Minibinder design against a bacterial VOC domain-containing protein

The target was a VOC domain-containing protein from Bacteria.

Target sequence: MENNWKFHHMAVVVRDMDKAVEYCQSLGIVQFQPEFMLDSSTFIDYKVHGKTPNTIDKTRMRFIQIGSFQVELIQPVEGEPICKEFLKNEGEGTHHIAFIVDDLEGETAELVEKGIPVIAKAKIQNGVSFAYFDTRKVGNVIIELMQPAK

Starting binder sequence: SDDAEEELLEIMREAIKEYLEKFPDIEDSNIDDDSSPEEVYDFFSRYLIPYYIANEDFDVLNKVAELLQ

Predicted starting complex, target first:
Amino acid sequence: MENNWKFHHMAVVVRDMDKAVEYCQSLGIVQFQPEFMLDSSTFIDYKVHGKTPNTIDKTRMRFIQIGSFQVELIQPVEGEPICKEFLKNEGEGTHHIAFIVDDLEGETAELVEKGIPVIAKAKIQNGVSFAYFDTRKVGNVIIELMQPAK
Amino acid sequence: SDDAEEELLEIMREAIKEYLEKFPDIEDSNIDDDSSPEEVYDFFSRYLIPYYIANEDFDVLNKVAELLQ
């Protein structure tokens, strides 16, 4: 069964964004996008492990370009974002790979039918939606699927 | 510099106006010309940057990145 997932980025969880950026710069990486805050107060229908969180979750994020390859640095800063539990359990490192899909609900249903747990999902009020899937059984890497706003 | 900050703020305010025309029903849509620079940066960070990244629309982001350097 083929899919039409379009690669978007690989994400790396770090303990200290500023130090991570300085280190990347020391390696000659210079193509940075502006840092932003992924803030769950902008989410609709936010679920983590099937439950609505009681916290506002905030994660610092910064995209970098390495050739044709896009890397997202992520650092948990408030609440219980899923990268915080990963950082606690796995340490720093590759957290997920992310793909753009045309129909997130349909793709989610297919993965769930295959027995793949949904770690977290939400829709941002800007129309973007995303879900993280526990695909760590092979290679210890989470898959994120994203649907851009139309 | 003050000129760079002024230009950055102007770019963000224009982008927010265009964004709110497209998404007028979001809860935080009361950003206006009287909003502080901090409020503008916060709104841009929470709503526009993730929107631009997910849609792979980097024109505004590249301009902002240049001014932040």

All structures and binding outcomes here were predicted by computation, and none was measured in an assay.

Trial 1. The mutation F58Y changed a residue in binder helix 3 that only grazed target Q33 and Q70. The variant ranked better than the starting design and became the parent sequence. Y58 formed a hydrogen bond with Q70, suggesting that the added hydroxyl suited this polar spot.

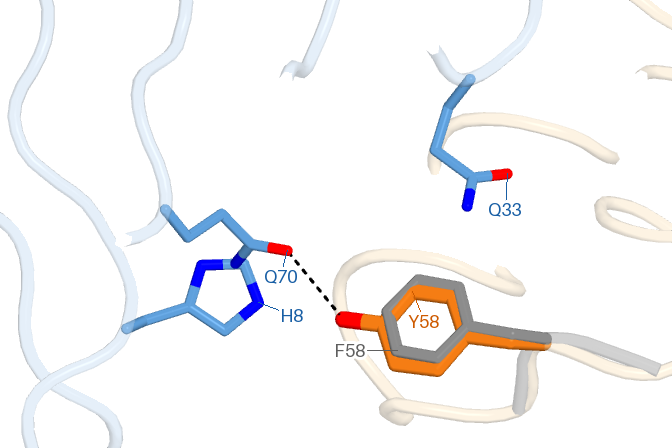
F58Y with target H8, Q33 and Q70; close-ups show the old side chain in gray, the new one in orange and target residues in blue. Here and below, any dashes link polar atoms that lie close in one sampled model; only those that persist from model to model count as bonds in the text.

Trial 2. A65G removed a helix 3 methyl group that rested on target P34. Predicted binding was essentially unchanged, and the parent sequence stayed. Glycine hardly reached P34, while binder E27 gained packing against target Q125. The methyl appeared dispensable.

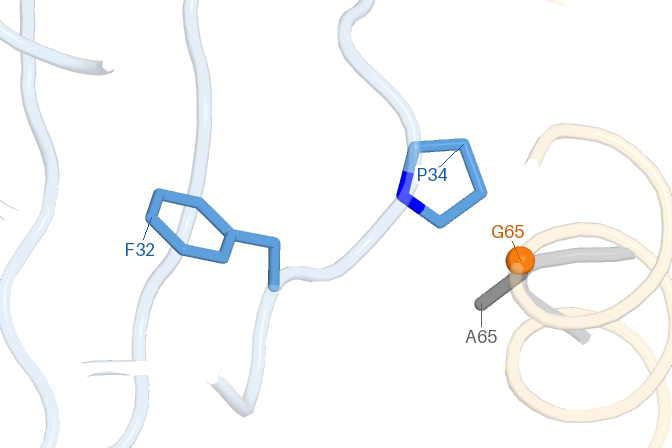
A65G with target F32 and P34.

Trial 3. E56A shortened a binder loop residue that formed a salt bridge with target K6 and packed against H8 and I100. The variant was predicted to bind far more weakly and was dropped. Alanine made no lasting contact, and binder R46 and N55 lost interactions too. Glutamate probably anchored this loop through both charge and reach.

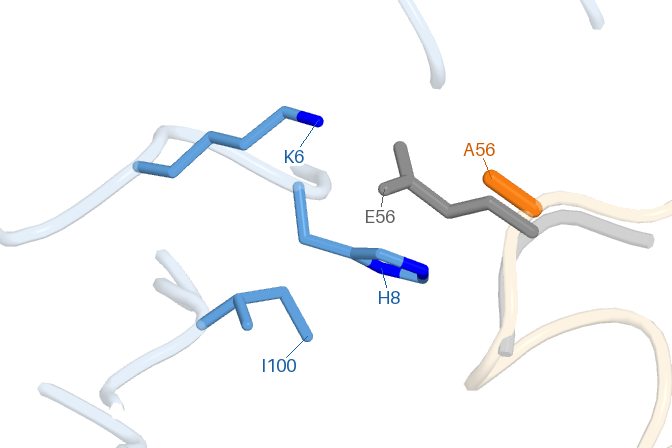
E56A with target K6, H8 and I100.

Trial 4. F23T/V64T replaced a loop residue lying against target N126 and a helix 3 residue lying against target P34. The pair ranked about level with the parent sequence and was not kept. The threonines only brushed Q125 and P34, respectively. New contacts may have compensated: binder Y19 hydrogen-bonded to the N126 backbone, and binder N55 packed against target A149.

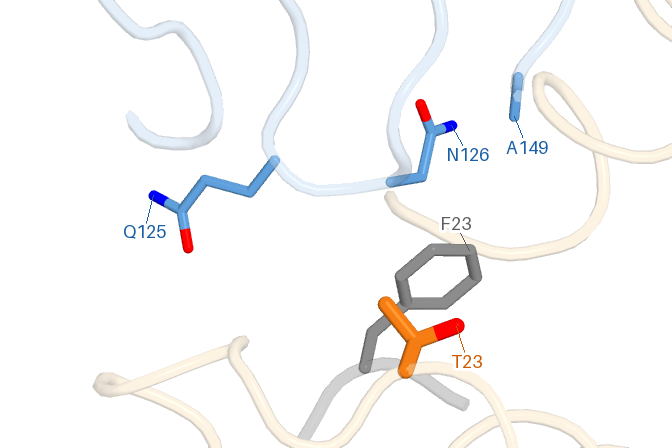
F23T with target Q125, N126 and A149.

Trial 5. I49V trimmed a helix 2 side chain that packed against target F36. The result was inferior by the score, so isoleucine stayed. Valine still touched F36, leaving no lost contact to explain the drop, although a smaller side chain might have covered the ring less fully.

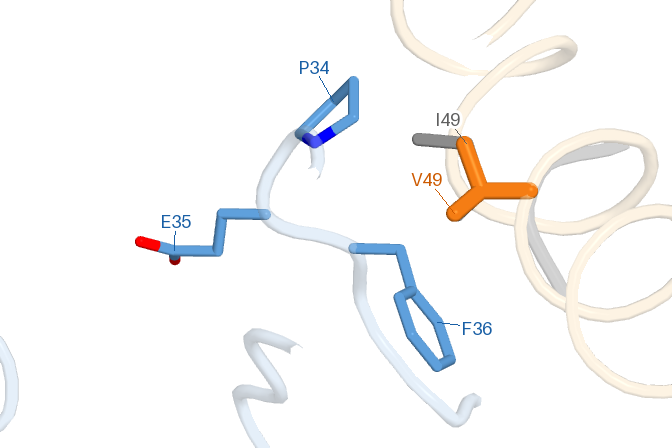
I49V with target P34, E35 and F36.

Trial 6. S45V/L68A altered a helix 2 serine, which touched target F36 and hydrogen-bonded to the M37 backbone, and a helix 3 leucine on target P34. The pair was expected to reduce affinity and was discarded. V45 still met F36 and bonded to M37 through its own backbone, but A68 lost P34, and binder R46 no longer packed against target D39. Either mutation could have been responsible.

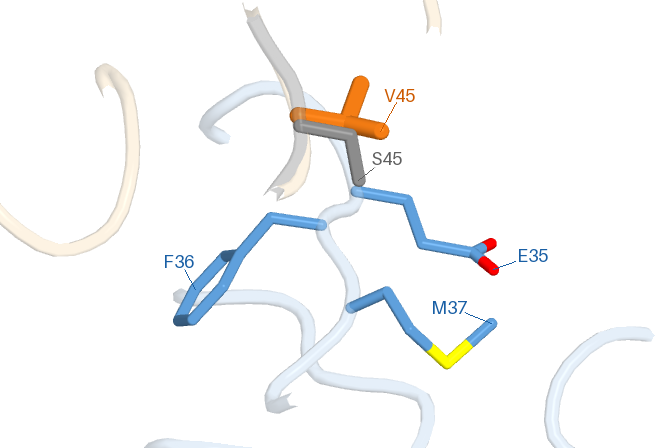
S45V with target E35, F36 and M37.

Trial 7. E27W/A54K replaced a loop glutamate whose backbone hydrogen-bonded to target Q125 and a helix 2 alanine against target V128. This variant ranked worse and was set aside. The binder adopted a different pose, with W27 against target L104, E105, T108, K121, A122, K123 and F130, a hydrogen bond from W27 to T108, and a salt bridge between K54 and target E113. One or both larger side chains may have disfavored the original arrangement.

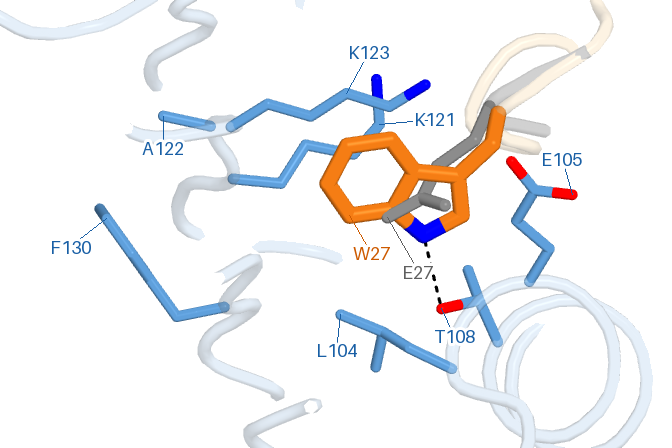
E27W with target L104, E105, T108, K121, A122, K123 and F130, the old binder overlaid on the new pose.

Trial 8. I53M changed a helix 2 residue that packed against target F36 and F63 and hydrogen-bonded through its backbone to H8. Predicted to bind more tightly, the variant became the parent sequence. Methionine kept H8 and F63 and exchanged F36 for Q33. Binder L61 also reached Q33, although Y58 lost its bond to target Q70. A flexible, unbranched side chain may have fitted this space better.

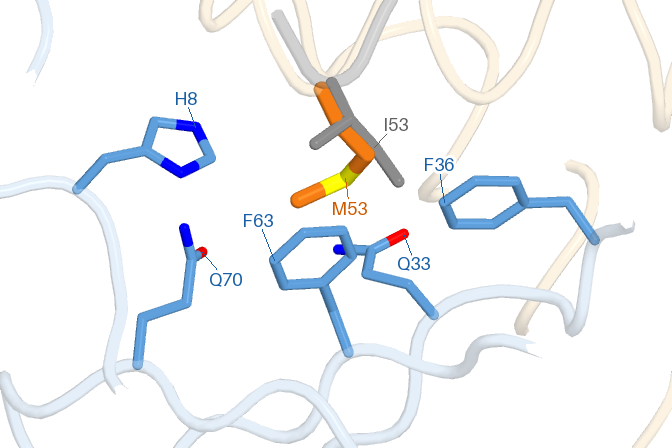
I53M with target H8, Q33, F36, F63 and Q70.

Trial 9. L68V shortened a helix 3 residue that by then only skimmed target P34. The ranking hardly moved, and leucine was retained. Valine had no persistent target contact, and binder L61 lost its packing on target Q33. Position 68 seemed to contribute little in this background.

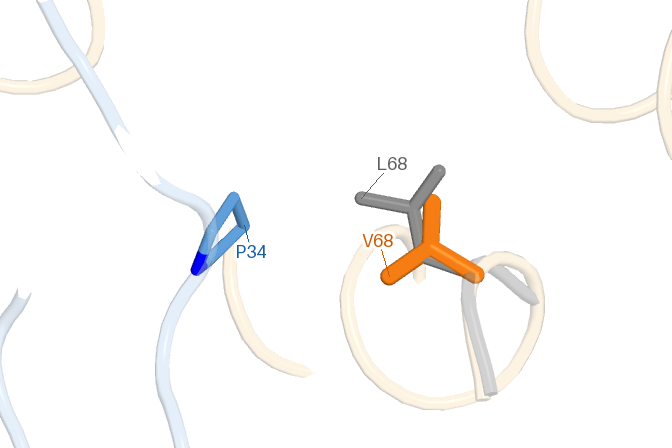
L68V with target P34.

Trial 10. M53W put a large aromatic group in place of the methionine touching target Q33 and F63. It ranked far worse and was rejected. Tryptophan kept the backbone bond to target H8 and pressed against H8, H9, F36, F63 and E72. Binder Y58 regained target Q70, while L61 lost Q33. Despite the broader contact, the rigid ring was probably too bulky for the site.

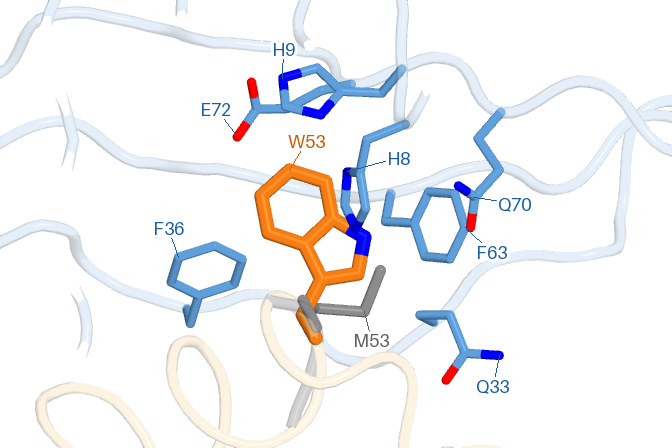
M53W with target H8, H9, Q33, F36, F63, Q70 and E72.

Trial 11. P50L/N55R changed two helix 2 residues: a proline on target F36, and an asparagine that touched target P148 and A149 and hydrogen-bonded to the A149 backbone. No real change in affinity was predicted, so the parent sequence stood. L50 still met F36, and R55 kept the hydrogen bond but not the packing. Elsewhere, binder A54 gained target P148 while E56 lost I100, among other shifts. The mutations could have been individually neutral or have offset each other.

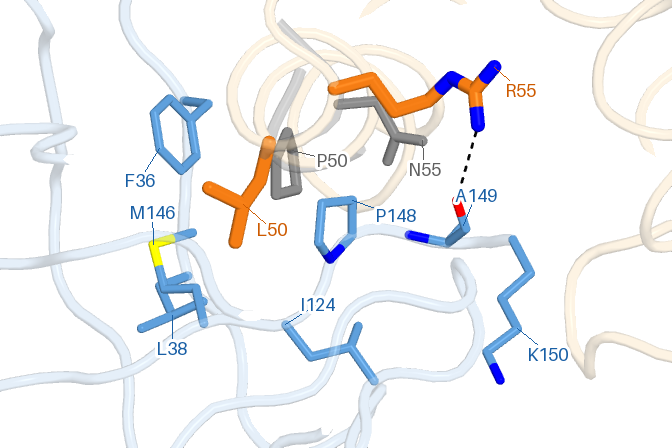
P50L/N55R with target F36, L38, I124, M146, P148, A149 and K150.

Trial 12. M53V placed a short, branched side chain where methionine touched target Q33 and F63. The variant was predicted to bind more weakly, and methionine stayed. Valine preserved the backbone bond to target H8 and the F63 packing, but neither it nor binder L61 packed against Q33. Together with isoleucine and tryptophan, this suggested that the site favored length without bulk.

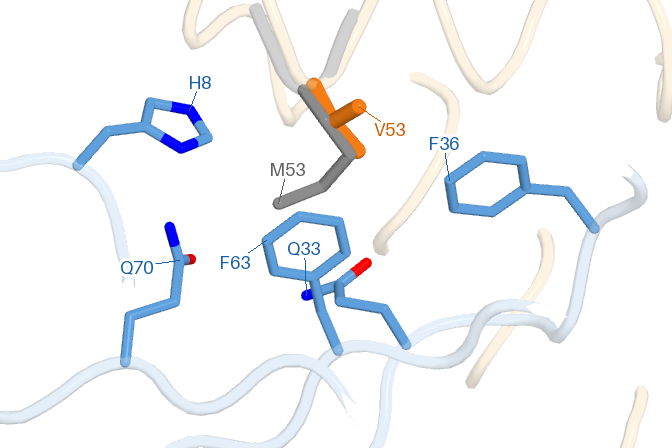
M53V with target H8, Q33, F36, F63 and Q70.

Trial 13. R46A removed a helix 2 side chain that packed against target D39 and T42 and formed a salt bridge with D39. This proved inferior by the score and was not carried forward. Alanine made only glancing contact with target M37 and T42. Losing both the charge pairing and the long side chain's packing was the likely cost.

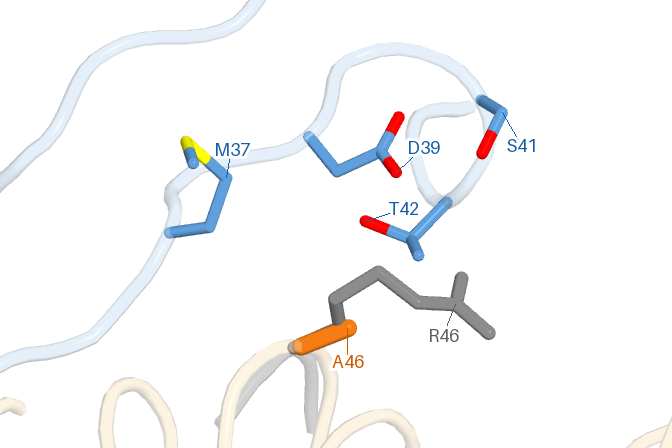
R46A with target M37, D39, S41 and T42.

Trial 14. Y19F/P50L altered a helix 1 tyrosine that then had no stable target contact, along with the helix 2 proline on target F36. The pair was expected to enhance affinity and entered the parent sequence. F19 packed against target N126, L50 remained on F36, and binder F23 gained target G127, although binder E27, R46 and N55 lost contacts. Closer aromatic packing or a more regular helix without proline might have helped. Neither mutation was tried alone, so the credit could not be divided.

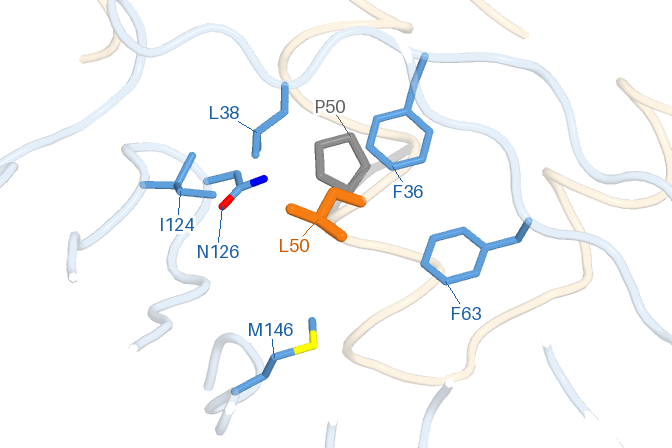
P50L with target F36, L38, F63, I124, N126 and M146.

Trial 15. N55Y replaced the helix 2 asparagine that hydrogen-bonded to the backbone of target A149. The variant ranked worse, so asparagine remained. Tyrosine kept that bond and added packing on P148 and A149, but binder Y51 lost A149. The new ring may have displaced a useful neighboring contact.

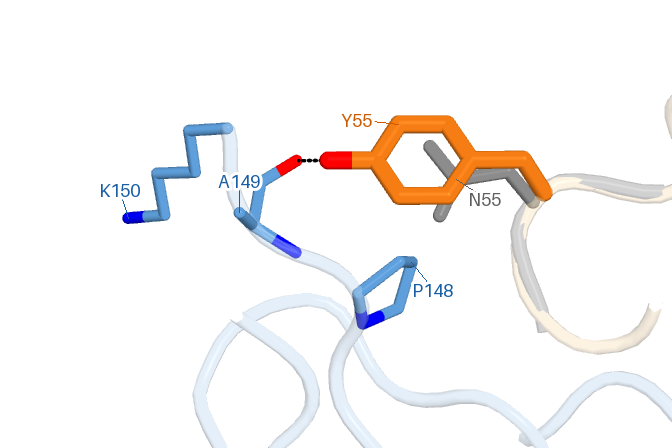
N55Y with target P148, A149 and K150.

Trial 16. F23P/L50F changed the loop phenylalanine against target N126 and G127 and the helix 2 leucine against target F36. The variant was far inferior by the score and was dropped. Its placement on the target was too uncertain for contacts to be read. Proline might have distorted the loop, or phenylalanine might have crowded the interface.

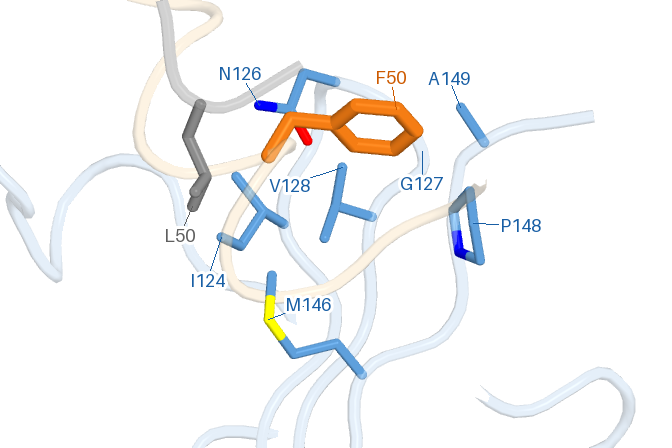
L50F with target I124, N126, G127, V128, M146, P148 and A149, the variant overlaid on the earlier design's pose.

The best design was the one from trial 14, carrying Y19F/P50L/I53M/F58Y. It ranked far better than the start, and its interface was predicted with confidence.

Final binder sequence: SDDAEEELLEIMREAIKEFLEKFPDIEDSNIDDDSSPEEVYDFFSRYLILYYMANEDYDVLNKVAELLQ

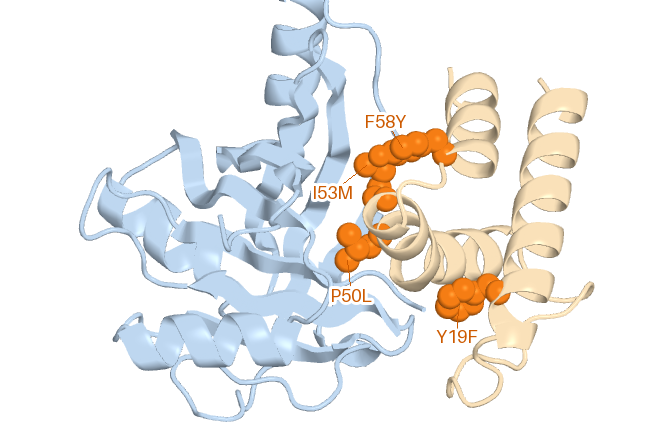
The whole final complex, with the target in pale blue, the binder in pale orange and side chains that differ from the start as orange spheres.

For this target, the predictions favored an interface built around binder helix 2 and the following loop. Nonpolar I49 and L50 covered target F36, with isoleucine preferred to valine at 49. Position 53, beside target H8 and F63, did best with flexible methionine. Around this core, the predictions favored glutamate at 56 facing target K6, arginine at 46 beside target D39, and asparagine over tyrosine at 55, bonded to the target A149 backbone. Tyrosine was preferred to phenylalanine at 58, although its bond to target Q70 did not persist.

At the edges, binder F19 and F23 lay against target N126, and helix 3 rested on target Q33 and P34, where positions 65 and 68 tolerated smaller residues. The predictions argued against alanine at 46 or 56, tryptophan or valine at 53, and the pairs S45V/L68A, E27W/A54K and F23P/L50F. Added contacts alone were a poor guide when they came from bulky side chains.